# Mutating a minibinder against a Tox-REase-5 domain

The target was a Tox-REase-5 domain-containing protein from Actinomyces.

Target sequence: MGIATVLGSARAQRYEEQVTGVPIKHSYIVNGVEFDGYNGFALVDAKGPGYDPLIKGDWSREPKSTPRKVDPVTGKVTPKKKGLIETAEDQVEAVRATGTDTPIQWHIAEKDTFDTLREKQYWGEFPVEIELIHTPPN

Starting binder: DSELLKEILRIAKLLLKAMEKGDKKAARKYAKELRRLVREFKKQNSREEIIKITKKYGADFQIALAYAMNGPAIYKR

Predicted starting complex, target first:
Amino acid sequence: MGIATVLGSARAQRYEEQVTGVPIKHSYIVNGVEFDGYNGFALVDAKGPGYDPLIKGDWSREPKSTPRKVDPVTGKVTPKKKGLIETAEDQVEAVRATGTDTPIQWHIAEKDTFDTLREKQYWGEFPVEIELIHTPPN
Amino acid sequence: DSELLKEILRIAKLLLKAMEKGDKKAARKYAKELRRLVREFKKQNSREEIIKITKKYGADFQIALAYAMNGPAIYKR
């Protein structure tokens, strides 16, 4: 684990708190799906720094869902992780299931990540129900 | 702080207490009143100010607002 990884984690935590105004241990649960906060108008999710290297240029390393895995020799469990697209789809479905039209906003720290998600949204590869907002880190 | 904001904060605290007690009648009553007050507050203040205030008063206030404006299905744990 490098210094950059530690700083990125700390920066991501500060970014979430910048967007929501609350400590990172808080989340909003809608039909079992987590959101980072509520700003008086919309449910909000914060995508902090660190995504640009993952999605620039080839999208093949974008945060995709990864399955749960068990190492057949050691028994070590790697838990399932949702990627950005699955997360977005689950959030839209969760709100839709409430029967409300509560808006969802994603605050994206890095410009290239924001532009990429907007392009995917334009081509129907990211839910149109989510408002994408470029919110630079403080 | 405006007199309207003071009343919003007061009703939000009452709503939170009712939610903590599981008092559904009281929670429904306070949620209805909080919605009315917040709609009025939104007419008098910019979007930016409302977002700033919501951040300022923190997680408990955000929970009360989410419950009142969107129903109990949006509940923070």

All structures and changes in binding were computed, not measured.

## 1. T54L and K55E

Binder T54 rested against target N39, while K55 touched target G21 and hydrogen-bonded to the Q18 backbone. Applied to the starting design, the first reference, T54L and K55E were predicted to strongly disfavor binding. No reliable pose emerged. Glutamate cannot replace lysine as a donor to a backbone carbonyl, though either mutation could have been responsible.

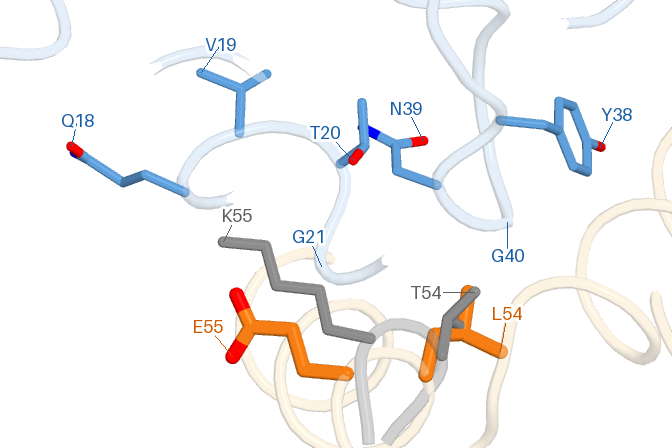
T54L and K55E near target Q18, G21 and N39, with old side chains gray, new ones orange and target residues blue. The close-ups each come from a single predicted structure, whose polar contacts are dashed; the text follows the consensus of the predictions, so the two can differ.

## 2. G58A

Binder G58, in the loop before helix 4, grazed target V22. The binder bearing G58A underperformed the reference in prediction. Its placement was uncertain, perhaps because this turn needed glycine's flexibility or lacked room for a methyl group.

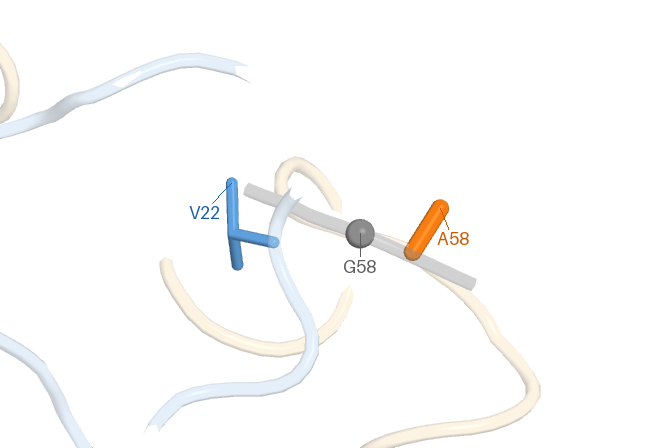
G58A beside target V22.

## 3. L65Y and R77L

Binder L65 leaned on target Y38, and R77 paired backbones with target S27. For L65Y with R77L, predicted binding was much lower. The complex was not modelled with confidence, so crowding by the larger tyrosine remained a guess.

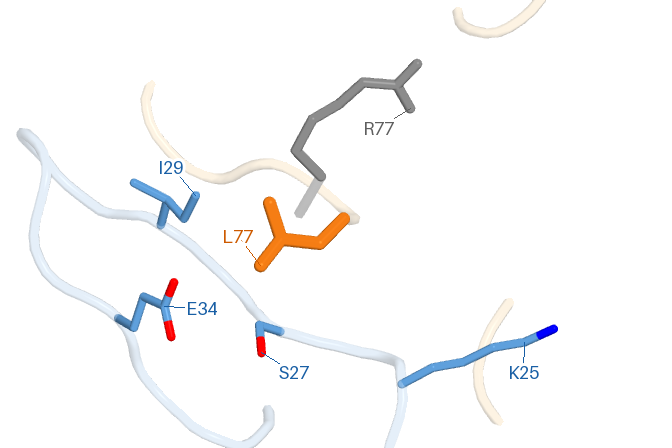
R77L near target K25, S27 and I29.

## 4. A66Y and K76V

Binder A66, on helix 4, contacted target Y28 and Y38, and K76 lay against target H26. Together, A66Y and K76V were predicted to favor binding, and both entered the reference. Y66 kept alanine's partners and reached target L43, plausibly filling a hydrophobic space, while V76 only brushed target S27. Binder R47 gained a salt bridge to target E131, and R77 lost its backbone bond to S27.

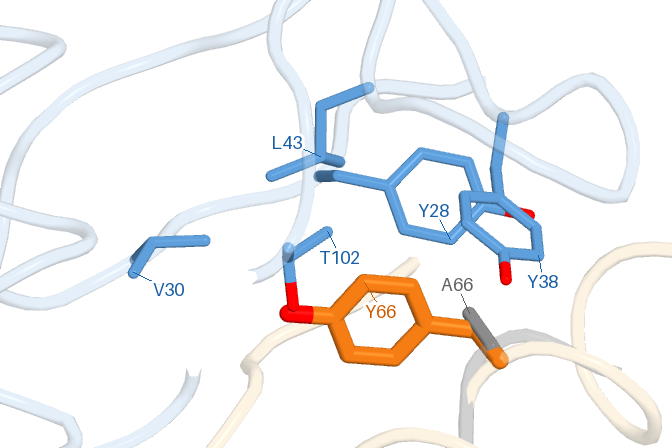
A66Y among target Y28, Y38 and L43.

## 5. L65I and N70D

Binder L65 touched target Y38, and N70 hydrogen-bonded to target Y38 and T102. The binder bearing L65I and N70D fell below the reference in predicted binding. No dependable pose was found. Aspartate's charge or isoleucine's poorer fit in a helix may have contributed.

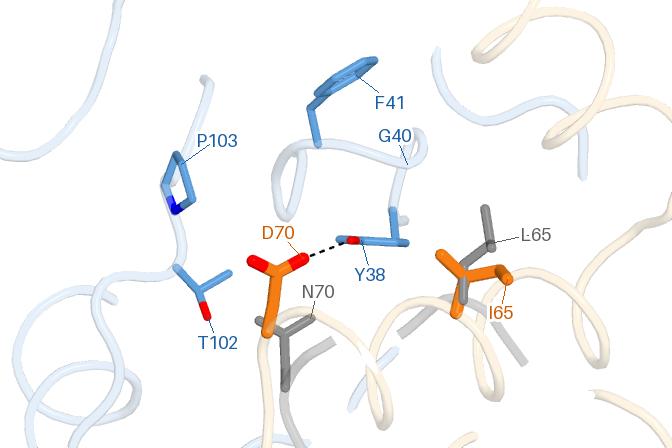
L65I and N70D near target Y38, G40 and T102.

## 6. L5I

Binder L5, on helix 1, had no lasting target contact. For L5I, predicted binding was lower. I5 also stayed clear of the target, but binder L65 gained contact with target G40 and the R47 salt bridge disappeared. Any effect was presumably indirect.

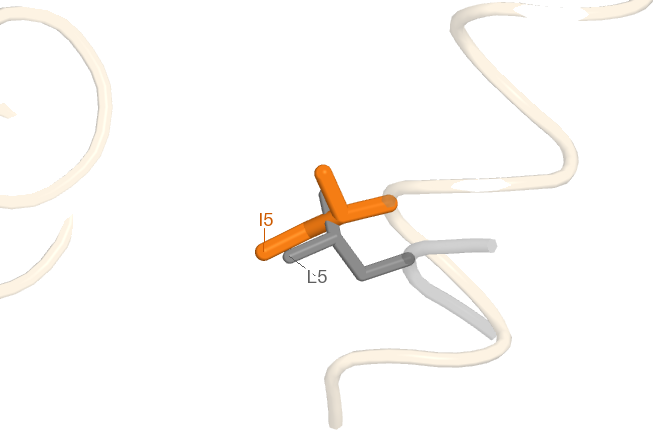
L5I, with the old binder laid onto the new pose and no target residue close enough to draw.

## 7. I74E

Binder I74, in the terminal strand, sat against target I29. Applied to the reference, I74E favored binding in the model and was kept. E74 retained that contact and added a backbone hydrogen bond with I29. The gain may have reflected better strand pairing, since no salt bridge appeared.

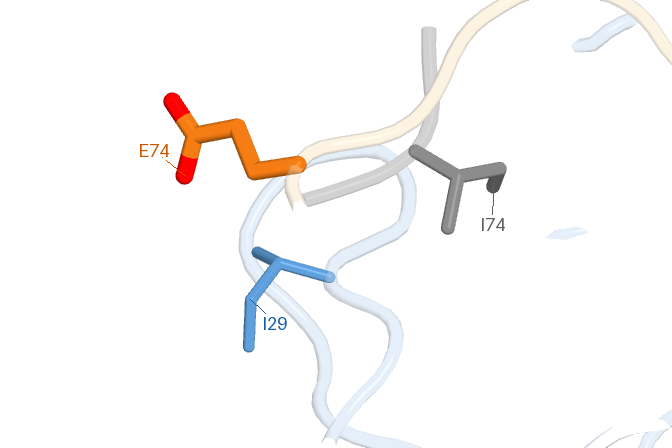
I74E beside target I29, with the old binder laid onto the new pose.

## 8. N70L and E74D

Binder N70 hydrogen-bonded to target Y38 and T102, and E74 paired with target I29. The binder bearing N70L and E74D was predicted to underperform the reference. L70 nestled against target Y38, L43 and T102 without hydrogen bonds, and the shorter D74 left I29, merely skimming target M1. Binder K42, I50 and I51 also lost contact with target F41. The added nonpolar contact apparently could not offset these losses.

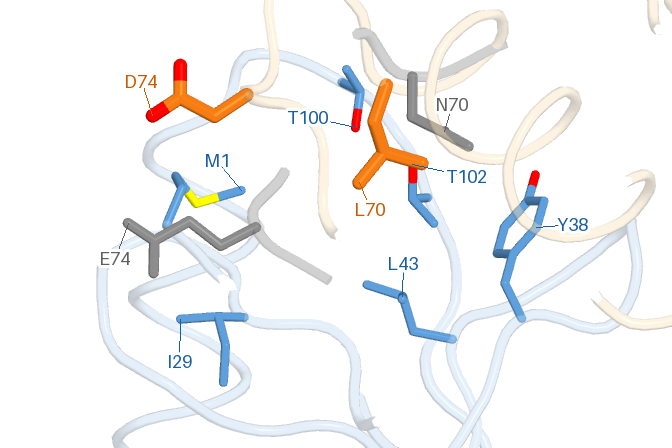
N70L and E74D near target M1, I29, Y38, L43 and T102.

## 9. I51R and R77H

Binder I51, on helix 3, covered target N39 and F41, while R77 grazed target K25 and H26. For I51R with R77H, computed binding was far lower. R51 retained only F41, H77 made no persistent contact, and binder K55 left target T20. A long, charged side chain may have suited the F41 patch poorly.

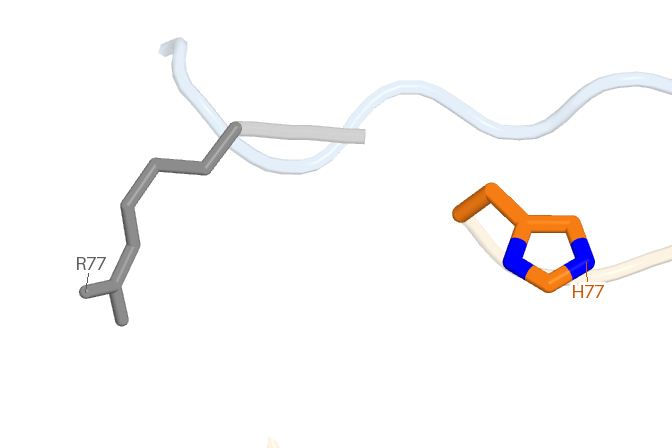
R77H, with the old binder laid onto the new pose and no target residue close enough to draw.

## 10. K42M and Y75W

Binder K42 touched target F41 and hydrogen-bonded to the G40 backbone, while Y75 contacted target Y28. Applied together, K42M and Y75W were predicted to disfavor binding. M42 kept F41 but lacked lysine's donor group. That loss perhaps outweighed W75's added reach to target H26 and binder Q62's new contacts with target Y28 and Y38.

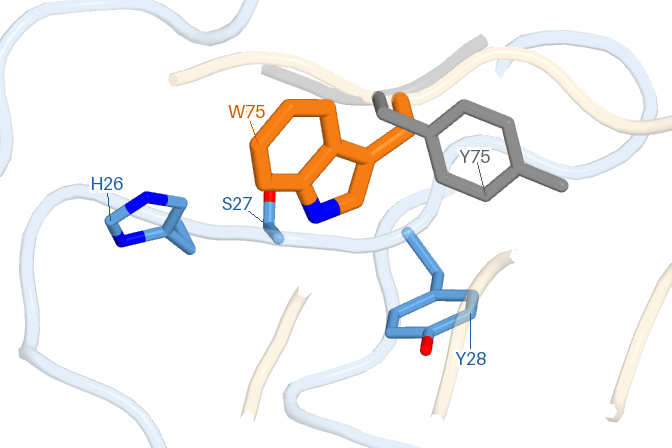
Y75W beside target H26, S27 and Y28.

## 11. I50V and I63Y

Binder I50 touched target F41, and I63 met target Y28 through packing and a backbone hydrogen bond. The binder bearing I50V and I63Y outperformed the reference in prediction and replaced it. Both residues kept their partners, although the bond to Y28 passed to binder A59, and Y66 left that ring. Binder Q62 gained packing and a hydrogen bond with target Y38. Helix 4 may have seated better, but neither mutation was tested alone.

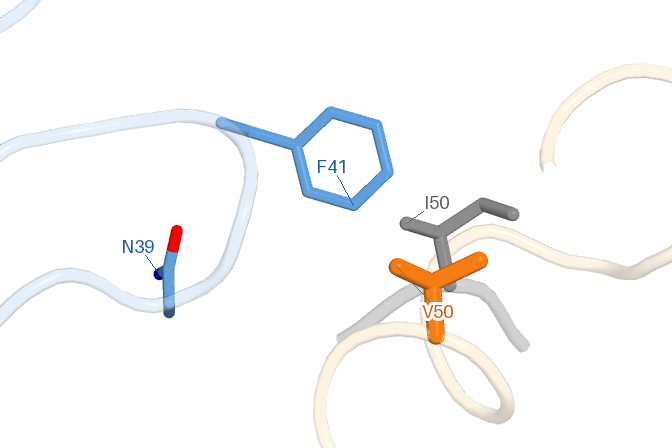
I50V near target N39 and F41.

## 12. G58S and Y66W

Binder G58 lay lightly against target V22, and Y66 contacted target Y38 and L43. For G58S with Y66W, predicted binding dropped sharply. The pose was unreliable, as with G58A, again suggesting a need for glycine. Tryptophan may also have been too bulky.

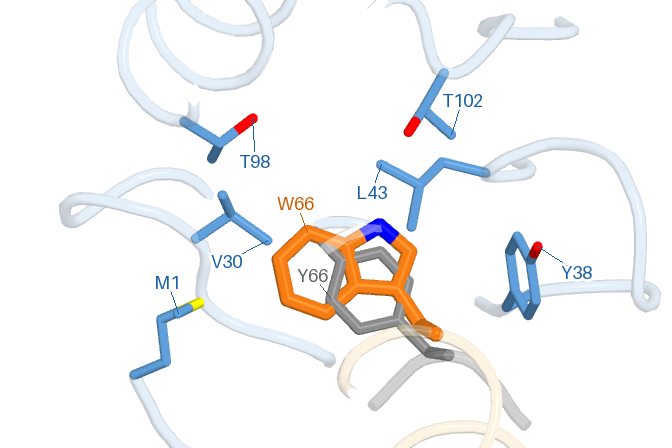
Y66W near target V30, Y38, L43 and T102.

## 13. Q62D and Y66D

Binder Q62 hydrogen-bonded to the target backbone at T20 and Y38 and touched Y28, while Y66 rested on target Y38 and L43. Applied to the reference, Q62D and Y66D strongly disfavored binding in the model. No credible pose formed. Aspartates would offer neither an amide donor nor a ring, and would put charge against a largely nonpolar surface.

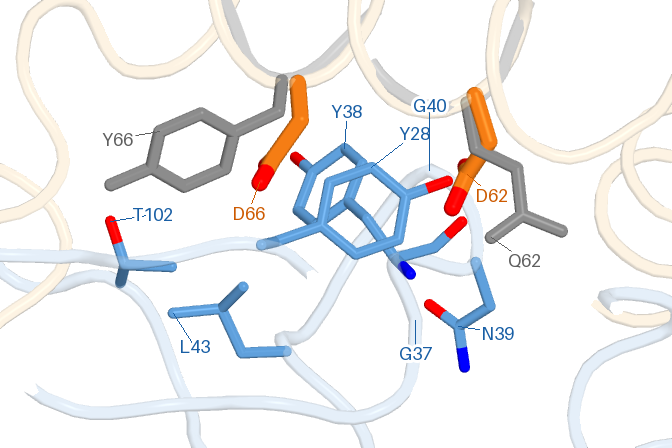
Q62D and Y66D near target Y28, Y38 and L43, with the mutant laid onto the earlier pose.

## 14. T54E and A59E

Binder T54 touched target N39, while A59 fitted against target V22 and H26 and bonded through its backbone to Y28. The binder bearing T54E and A59E was predicted to fall far short of the reference. Its position was unresolved, possibly because these close contacts left little room for long, charged side chains.

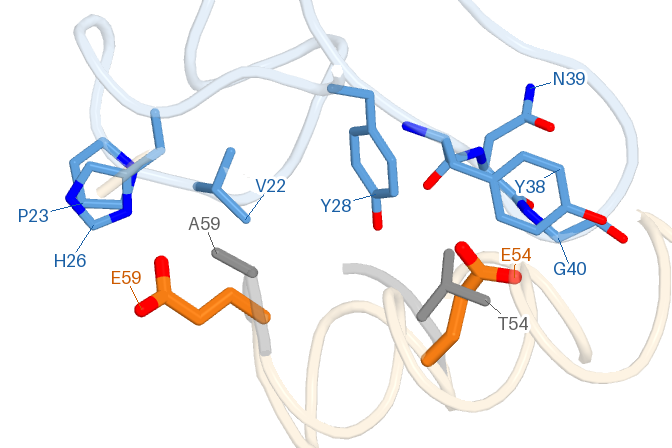
T54E and A59E near target V22, H26, Y28 and N39.

## 15. E74N

Binder E74 lay against target I29 and paired with its backbone. For E74N, modelled binding was lower. N74 barely reached I29, and the hydrogen bonds from binder A59 to target Y28 and binder Q62 to target Y38 vanished. Like aspartate, asparagine may have supported the strand less well than glutamate.

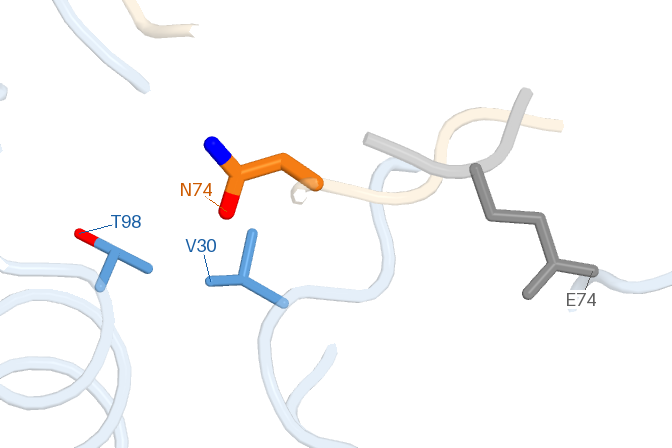
E74N near target V30 and T98, with the old binder laid onto the new pose.

## 16. V38F and A73V

Binder V38, on helix 2, had no stable target contact, and loop residue A73 touched target V30. Applied together, V38F and A73V were predicted to favor binding, and both joined the reference. F38 reached target G40, while V73 met target Y28, as did binder Y63's backbone and Y66. Binder T54 gained a hydrogen bond to the target N39 backbone, although A59 and Q62 lost contacts. The larger nonpolar side chains probably filled gaps at the interface's edges.

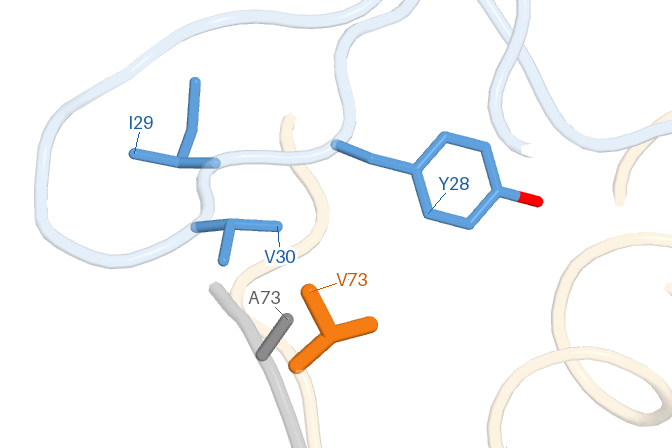
A73V near target Y28, I29 and V30.

## 17. E74R and R77Y

Binder E74 paired with target I29, and R77 touched target I24. The binder bearing E74R and R77Y greatly underperformed the reference in prediction. Neither new residue held a contact, the binder shifted, and its Y66 and V73 left target Y28. The terminal strand seemed to have lost its anchoring.

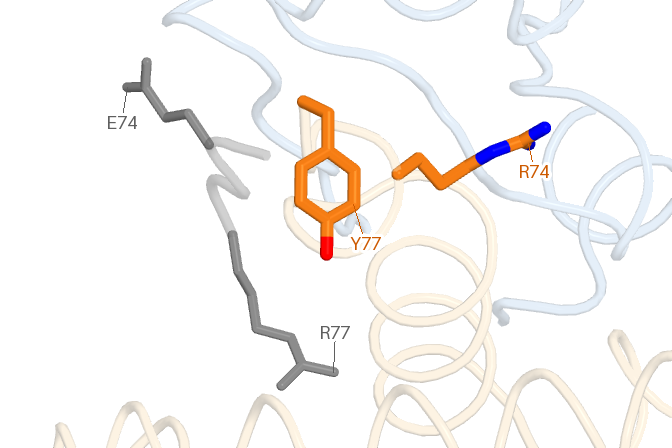
E74R and R77Y, with the old binder laid onto the new pose and no target residue close enough to draw.

## 18. N70E and V76M

Binder N70 hydrogen-bonded to target Y38 and T102, and V76 paired backbones with target S27. For N70E with V76M, predicted binding was much lower. E70 kept both bonds, but M76 lost S27 and binder R77 left target I24. Losing the strand-favoring valine or adding charge at position 70 could have explained the drop.

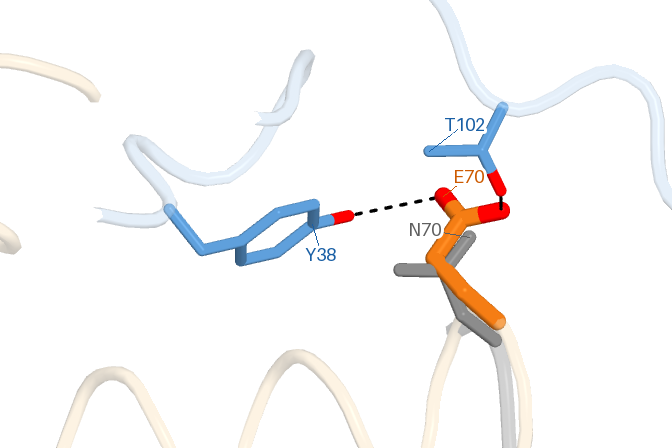
N70E beside target Y38 and T102.

## 19. Y63F and N70V

Binder Y63 bonded through its backbone to target Y28, and N70 through its side chain to target Y38 and T102. Applied to the reference, Y63F and N70V were predicted to strongly disfavor binding. Both new residues touched the same partners without hydrogen bonds. The binder moved, losing its bonds from K55 to target Q18 and from E74 to target I29. Removing N70's polar anchor may have let it slide.

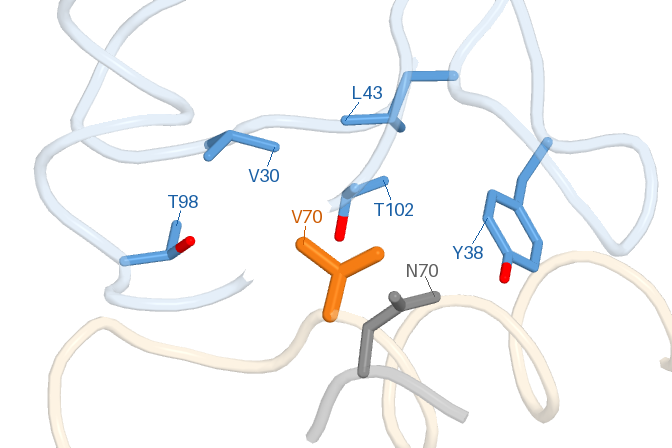
N70V near target Y38, L43 and T102.

## The resulting design

Mutant 16 was the best overall, carrying V38F, I50V, I63Y, A66Y, A73V, I74E and K76V. Its interface was modelled confidently, and its predicted binding was far better than the starting design's.

Final binder: DSELLKEILRIAKLLLKAMEKGDKKAARKYAKELRRLFREFKKQNSREEVIKITKKYGADFQYALYYAMNGPVEYVR

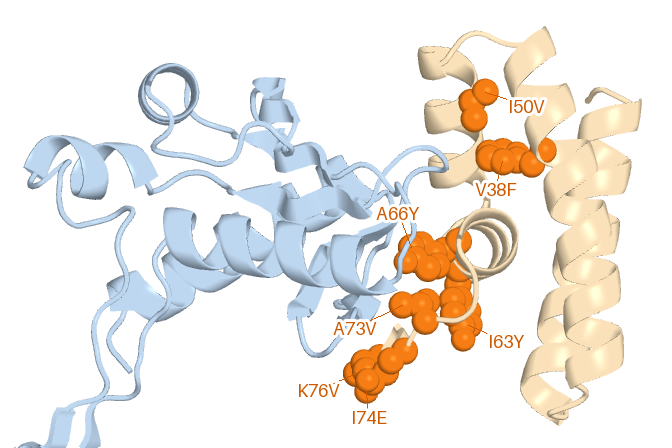
The final complex, with the target pale blue, the binder pale orange and the mutated side chains as orange spheres.

## What the target wanted

The predictions favored nonpolar cover for two target patches. Binder Y66 and V73 met the one formed by Y28, Y38 and L43, assisted by Y63 and L65. Binder F38, V50 and I51 covered the one around G40 and F41.

They also favored hydrogen-bond donors at binder K42, T54, K55 and Q62, facing the target backbone at G40, N39, Q18 and T20, respectively, and a neutral amide at N70 facing target Y38 and T102. Binder E74 and V76 paired with the target strand at I29 and S27, and glycine with a small neighbor suited binder positions 58 and 59.

The predictions disfavored replacing binder G58, N70 or E74, putting arginine at 51, and adding acidic residues at 54, 55, 59, 62 or 66. Most mutations came in pairs, so the clearest single-position evidence was for G58, E74 and, away from the interface, L5.